User: The target is the Phage-Barnase-EndoU-ColicinE5/D-RelE like nuclease 2 domain-containing protein from Cyanophyceae.

Target sequence: MTDTVNSLNGIPIRLPDERWQHIIQRHADIADRKDLVLGAIAAPERLLAGNEGALMAIQTLEIGKWLVVIYKETQQDGFVVTAFSTRKANSLNRRQQLWL

Starting nanobody, numbered sequentially like the target: QVQLQESGGGLVQAGGSLRLSCAASGGISSLVAMAWFRQAPGKAREFAAGIRLDDGSTDYEDSVKGRFTISRDNAKNTMYLQMNSLKPEDTAVYYCAAKSLIYSEEYGNRIYYIYWGKGTQVTVSS

A model of the two together, with the target as the first chain:
């Protein structure tokens, strides 16, 4: 089964079950937040430039803690690369902001 | 729910100007930002210009910087896009977008949501 959400650019971004299981195996603290991961792609608080053309959708989880969703898109489709939480604001703030 | 209504689109010669308007109504107190996106034929919808409602700061996609100006009239809850020095590659459907911060009972926390208008066509002829 594969969840899909449209990005800000109207592009369907896929999150296959196998990818999600891989993500939560490494980042168990977001295992119950799949809907928030998908929601951040559709309506991010901030959108940042990632490595190798990836996009980083940011959503506040709590004061001082953010959800980061890394995804790629083309003109036709896209997919989630990974997602995790972080308290490291400096890493995020150094990145180019694509929309706020 | 927030409703967005665009206006001001049309046909214009290259080098000309248009002014787009987006009127916001409904539950607008939760809005934190507004923006214009555009979608050219055969392409994905792309950010063009945005404005934050708390401090009025703006951001622009590189290809429109210096030609497009976003502004807002708080009294009318209306955002504008002044488009000058228009080029054929600016031809697109222009969508108003409004970002809100709303409370989610499911999450017990605030989440972001984006409302979209229906779009207005801008056509720039050579």
């Amino acid at each position: 089964m594969t969840d899909t959400v449209n990005s800000l650019n109207g592009i369907p971004i896929r999150l296959p079950d196998e990818r999600w299981q891989h993500i939560i195996q490494r980042h168990a603290d977001i295992a119950d937040r799949k809907d928030l991961v998908l929601g951040a792609i559709a309506a991010p608080e901030r959108l940042l430039a990632g490595n190798e053309g990836a996009l980083m959708a940011i959503q506040t989880l709590e004061i001082g803690k953010w959800l980061v969703v890394i995804y790629k898109e083309t003109q036709q489709d896209g997919f989630v690369v990974t997602a995790f939480s972080t308290r490291k604001a400096n890493s995020l703030n150094r990145r180019q902001q694509l929309w706020l | 729910q927030v409703q967005l209504q665009e206006s001001g689109g049309g046909l214009v010669q290259a080098g000309g100007s248009l002014r787009l308007s987006c009127a916001a109504s409904g539950g607008i107190s939760s809005l934190v930002a507004m923006a214009w996106f555009r979608q050219a034929p055969g392409k994905a919808r792309e950010f063009a210009a945005g404005i934050r409602l708390d401090d009025g700061s703006t951001d622009y996609e590189d290809s429109v910087k210096g030609r497009f100006t976003i502004s807002r009239d708080n009294a009318k809850n209306t955002m504008y896009l002044q488009m000058n020095s228009l080029k054929p590659e600016d031809t697109a459907v222009y969508y108003c977008a409004a970002k809100s911060l709303i409370y989610s009972e499911e999450y017990g926390n605030r989440i972001y949501y984006i409302y979209w208008g229906k779009g207005t066509q801008v056509t720039v002829s050579s």

Every structure and binding outcome here is computed, not measured.

In the first trial, does the binder's Tyr113Lys substitution enhance predicted affinity over the starting design?

Advisor: Yes, predicted affinity is greatly enhanced, and this variant becomes the incumbent. In CDR3, both tyrosine and lysine only graze target Ala43. Elsewhere, binder Arg45 gains a backbone hydrogen bond to target Asn9, and binder Lys99 packs against target Glu45. The benefit may be indirect, since contacts at 113 do not explain it.

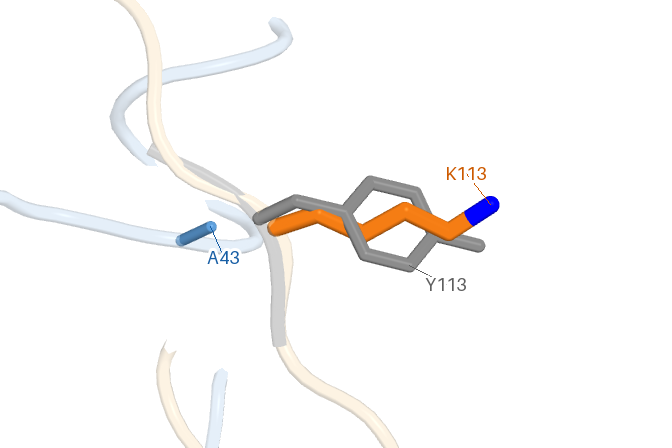
Tyr113Lys beside target Ala43, with the old side chain gray, the new one orange and target residues blue. Dashes in these pictures mark polar contacts in a single prediction; a bond that most other predictions lack is treated as absent in the text.

User: How does Ile114Tyr affect the binder compared with the incumbent?

Advisor: It probably underperforms by a wide margin. Ile114, in CDR3, rests against a hydrophobic patch of target Leu8, Ala43 and Trp99. With tyrosine, no reliable bound arrangement emerges. The rigid ring may be awkward to accommodate, and isoleucine stays.

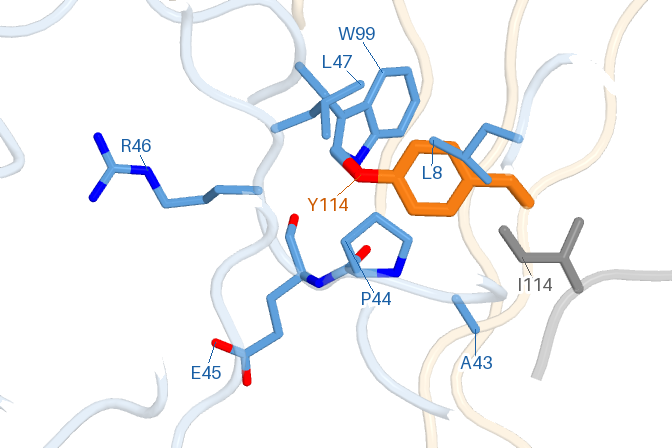
Ile114Tyr with target residues including Leu8, Ala43 and Trp99.

User: With Asp59Gln and Ile114Met together, is the target bound less or more avidly?

Advisor: More avidly, the prediction says, so both join the incumbent. In CDR2, Asp59 only brushes target Gln97, whereas the longer, neutral glutamine packs against target Leu100. Met114 keeps isoleucine's hydrophobic partners, while binder Lys99 loses its packing against target Glu45. This trial alone cannot divide the credit.

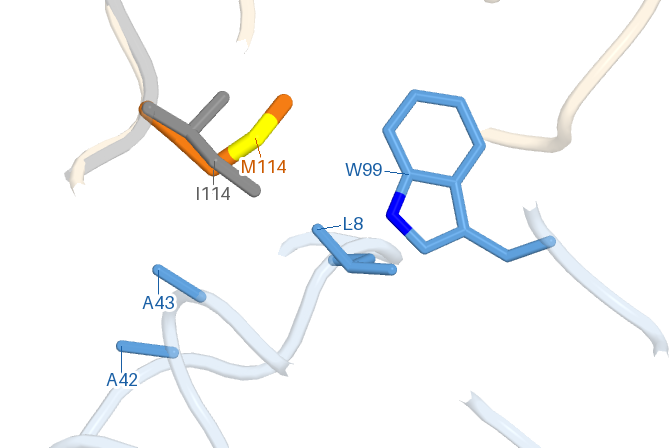
Ile114Met with target Leu8, Ala42, Ala43 and Trp99.

User: What is the expected binding outcome of Leu31Ile?

Advisor: Likely comparable, so Leu31 stays. Neither side chain at this CDR1 position keeps steady contact with the target. Binder Arg110 gains a salt bridge to target Glu45 and binder Arg45 loses a backbone hydrogen bond to target Asn9, with no evident net effect.

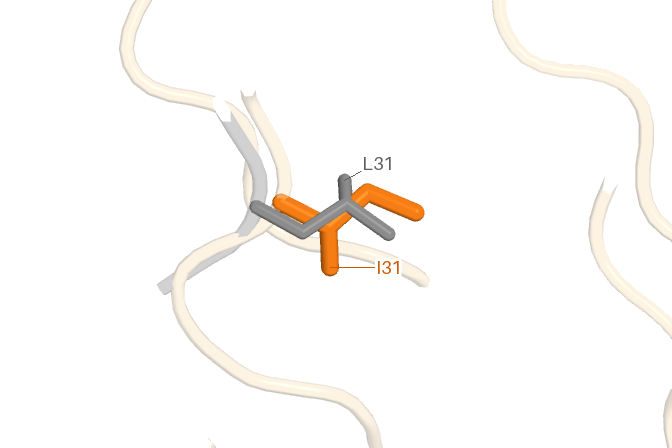
Leu31Ile, with no target residue near enough to draw.

User: Tighter or looser binding after Ile28Thr?

Advisor: Neither, really, as modelled, and Ile28 remains. This CDR1 position has no lasting target contact before or after, which probably explains why a smaller, polar side chain matters little.

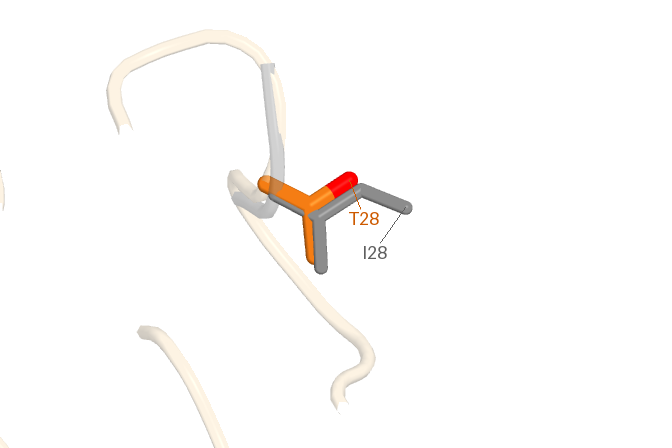
Ile28Thr, with no target residue within drawing range.

User: Does the Lys113Arg variant show enhanced affinity over the incumbent?

Advisor: No, predicted affinity is comparable, and lysine is kept. Arginine preserves both the positive charge and the glancing contact with target Ala43. Either long, basic side chain seems to serve.

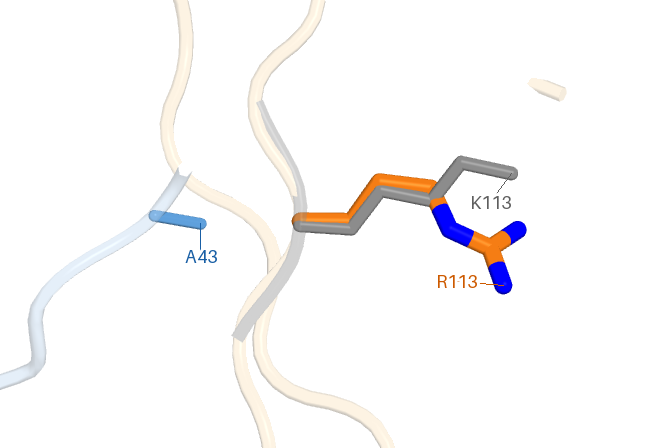
Lys113Arg beside target Ala43.

User: How does Met114Tyr compare with the incumbent?

Advisor: It probably underperforms, so methionine stays. This time tyrosine does settle against target Leu8, Ala43 and Trp99, adding packing and a backbone hydrogen bond at target Pro44. Binder Gln59 also gains a hydrogen bond to the backbone of target Leu100. However, binder Lys99 loses its own bond to Pro44, so tyrosine may be displacing a useful partner. Both trials with tyrosine here suggest that the patch prefers a nonaromatic side chain.

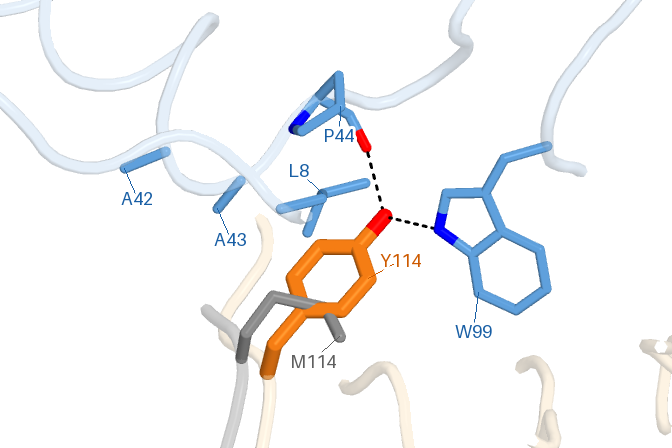
Met114Tyr with target Leu8, Ala42, Ala43, Pro44 and Trp99.

User: Does the Leu101Ala variant bind less or more avidly?

Advisor: More avidly in the prediction, making it the new incumbent. Neither residue at this CDR3 position steadily touches the target, so contacts do not explain the gain. A smaller side chain might help the loop settle, but that is conjecture.

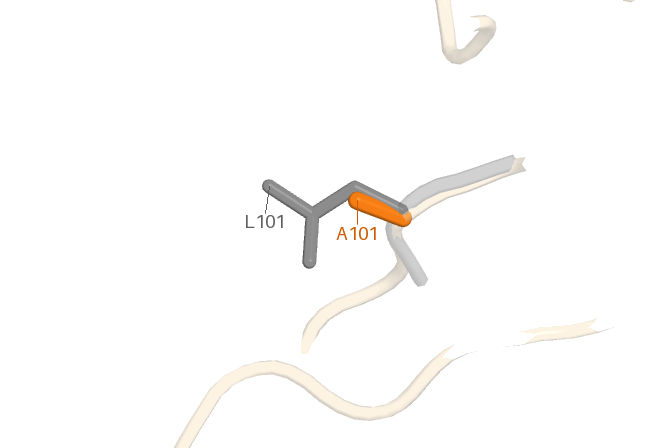
Leu101Ala, with no target residue close enough to show.

User: What outcome is expected from Gly50Trp with Lys99His?

Advisor: Binding is likely severely impaired, and neither is kept. Gly50, in CDR2, just reaches target Leu100. Binder Lys99, in CDR3, packs against target Trp99 and hydrogen-bonds to the backbones of target Pro44, Glu45 and Leu100. The variant has no dependable docked structure. Tryptophan may crowd the interface, and histidine lacks lysine's reach and ammonium group, so either or both could be responsible.

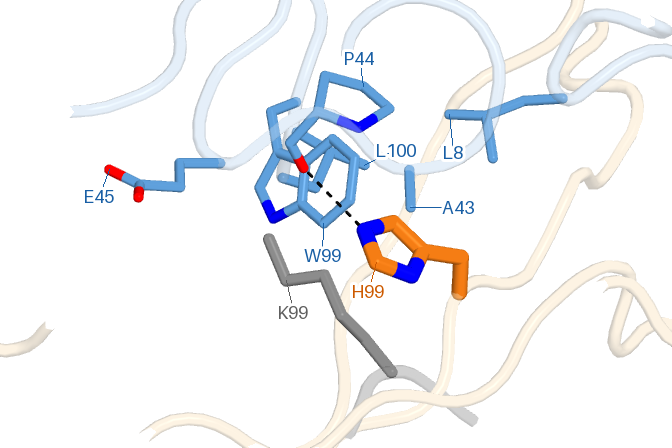
Lys99His with target residues including Pro44, Glu45, Trp99 and Leu100.

User: Is binding tighter or looser with Tyr112His?

Advisor: Looser, by prediction, so Tyr112 stays in CDR3. Both rings lie against target Ala43 and Glu45. Binder Tyr107 and Asn109 gain hydrogen bonds to target Arg33, and Tyr107 adds packing against target Asp35, yet these do not compensate. The smaller, more polar histidine may cover its patch less well.

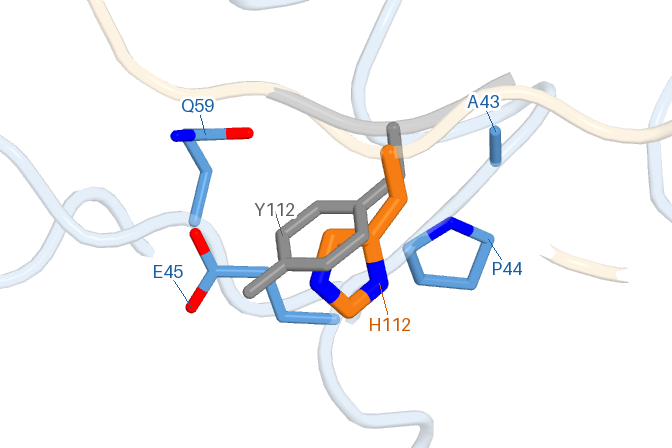
Tyr112His with target Ala43, Pro44, Glu45 and Gln59.

User: Does Tyr112Ala enhance affinity over the incumbent?

Advisor: No, computed affinity is diminished, and tyrosine remains. Alanine still meets target Ala43 and Glu45, and binder Ile111 gains packing against target Gln59, but binder Lys99 loses its hydrogen bond to target Pro44. With both smaller replacements faring worse, tyrosine's broad ring probably matters.

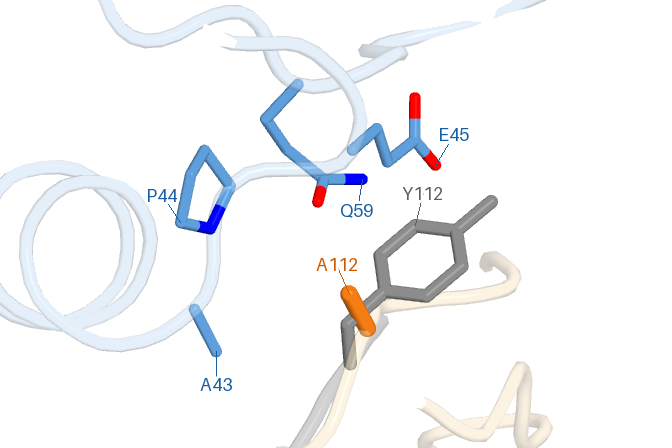
Tyr112Ala with target Ala43, Pro44, Glu45 and Gln59.

User: How do Ala35His and Ile111Tyr together affect the binder?

Advisor: The pair probably underperforms the incumbent and is dropped. In CDR1, histidine keeps alanine's packing against target Trp99 and adds a hydrogen bond to it. Binder Gln59 also comes to rest on that tryptophan. In CDR3, Ile111 skims target Leu36 and Gln59, whereas Tyr111 packs against Leu36 as binder Tyr107 loses that contact. The tyrosines may compete for one spot, though neither substitution can be blamed individually.

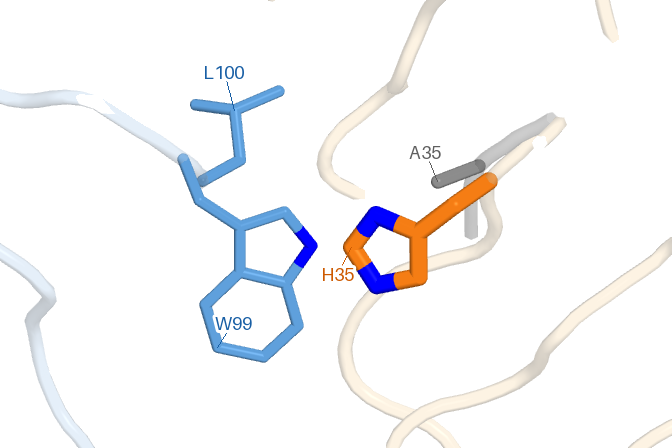
Ala35His with target Trp99 and Leu100.

User: Is the target bound less or more avidly after Met114Ile?

Advisor: About equally avidly, as modelled, so Met114 is retained. Isoleucine meets the same target Leu8, Ala43 and Trp99, and binder Lys99 regains packing against target Glu45. Since this reversal costs little, the earlier paired improvement probably comes mainly from Asp59Gln.

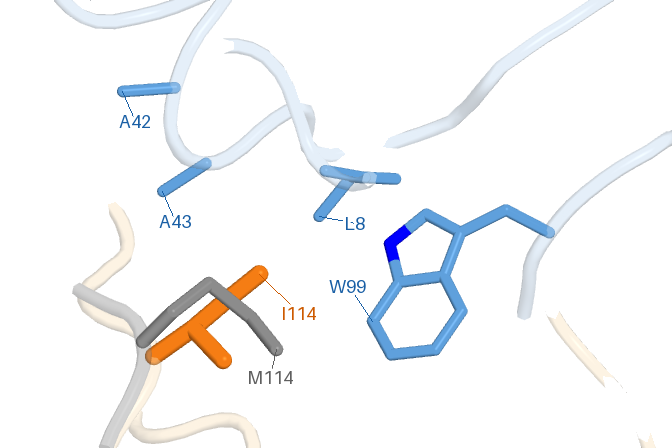
Met114Ile with target Leu8, Ala42, Ala43 and Trp99.

User: What is the expected outcome of Gly50Arg?

Advisor: Likely greatly impaired binding, so glycine stays. Where glycine only grazes target Leu100, arginine hydrogen-bonds to its backbone, but the binder docks differently. The original arrangement probably lacks room for a large side chain here, which would also fit the Gly50Trp pair's result.

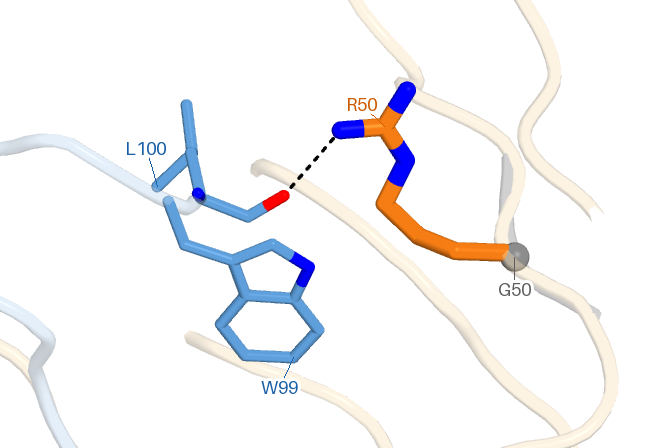
Gly50Arg with target Trp99 and Leu100, the old binder overlaid on the new pose.

User: Tighter or looser after Met34Phe?

Advisor: Neither, according to the prediction, and Met34 is kept. Both hydrophobic side chains leave this CDR1 position only marginally in contact with target Leu100, so the ring appears to add little.

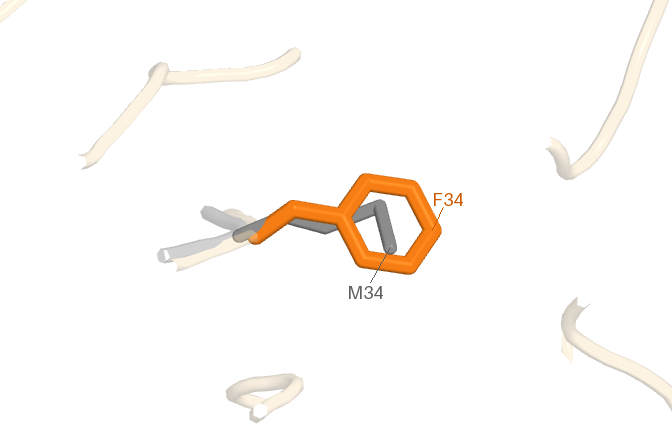
Met34Phe, with no target residue near enough to appear.

User: Do Tyr107Pro and Ile111Pro together enhance affinity?

Advisor: No, predicted affinity is diminished, and neither is adopted. Tyr107 packs against target Leu36, whereas Pro107 has no stable target contact. Pro111 keeps isoleucine's light touch on target Leu36 and Gln59. Lost packing could explain the decline, as could the backbone constraints of two prolines in CDR3.

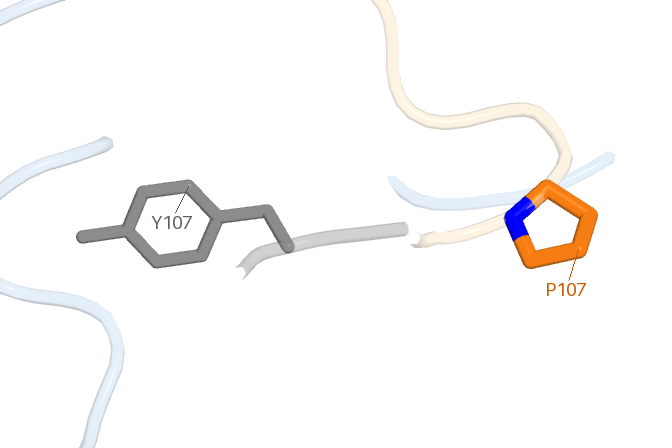
Tyr107Pro, with the old binder overlaid on the new pose and no target residue close enough to draw.

User: Which design is best overall?

Advisor: The one carrying Asp59Gln, Leu101Ala, Tyr113Lys and Ile114Met. It is predicted to bind far better than the starting design, with a confidently modelled interface.

Final sequence: QVQLQESGGGLVQAGGSLRLSCAASGGISSLVAMAWFRQAPGKAREFAAGIRLDDGSTQYEDSVKGRFTISRDNAKNTMYLQMNSLKPEDTAVYYCAAKSAIYSEEYGNRIYKMYWGKGTQVTVSS

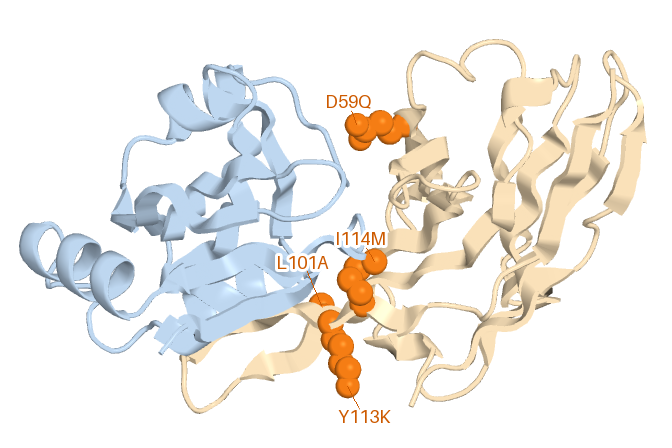
The final complex, with the target pale blue, the binder pale orange and side chains that differ from the start as orange spheres.

User: What does this target want from a binder?

Advisor: The predictions favor nonpolar cover for target Trp99 and Leu8. Binder Phe37 and Met114 meet both, with Ala35 and Phe47 against Trp99 and Trp116 against Leu8. Binder Ala44 and Arg45 add hydrogen bonds to target Gln75, Leu8 and Asn9, although no trial varies the framework.

In CDR3, they favor methionine or isoleucine at 114, a broad ring at 112, lysine or arginine at 113, and alanine over leucine at 101. Lys99, which bonds to the target's backbone, and Tyr107, against target Leu36, look worth keeping, though each is changed only in a pair. In CDR2, glutamine at 59 appears useful, packing against target Leu100 and bonding to the backbone of target Gln97.

The predictions argue against bulk at binder position 50, tyrosine at 114, smaller residues at 112, and the pairs Ala35His with Ile111Tyr and Tyr107Pro with Ile111Pro. Extra hydrogen bonds alone are a poor guide, since several variants gain them yet are predicted to bind more weakly.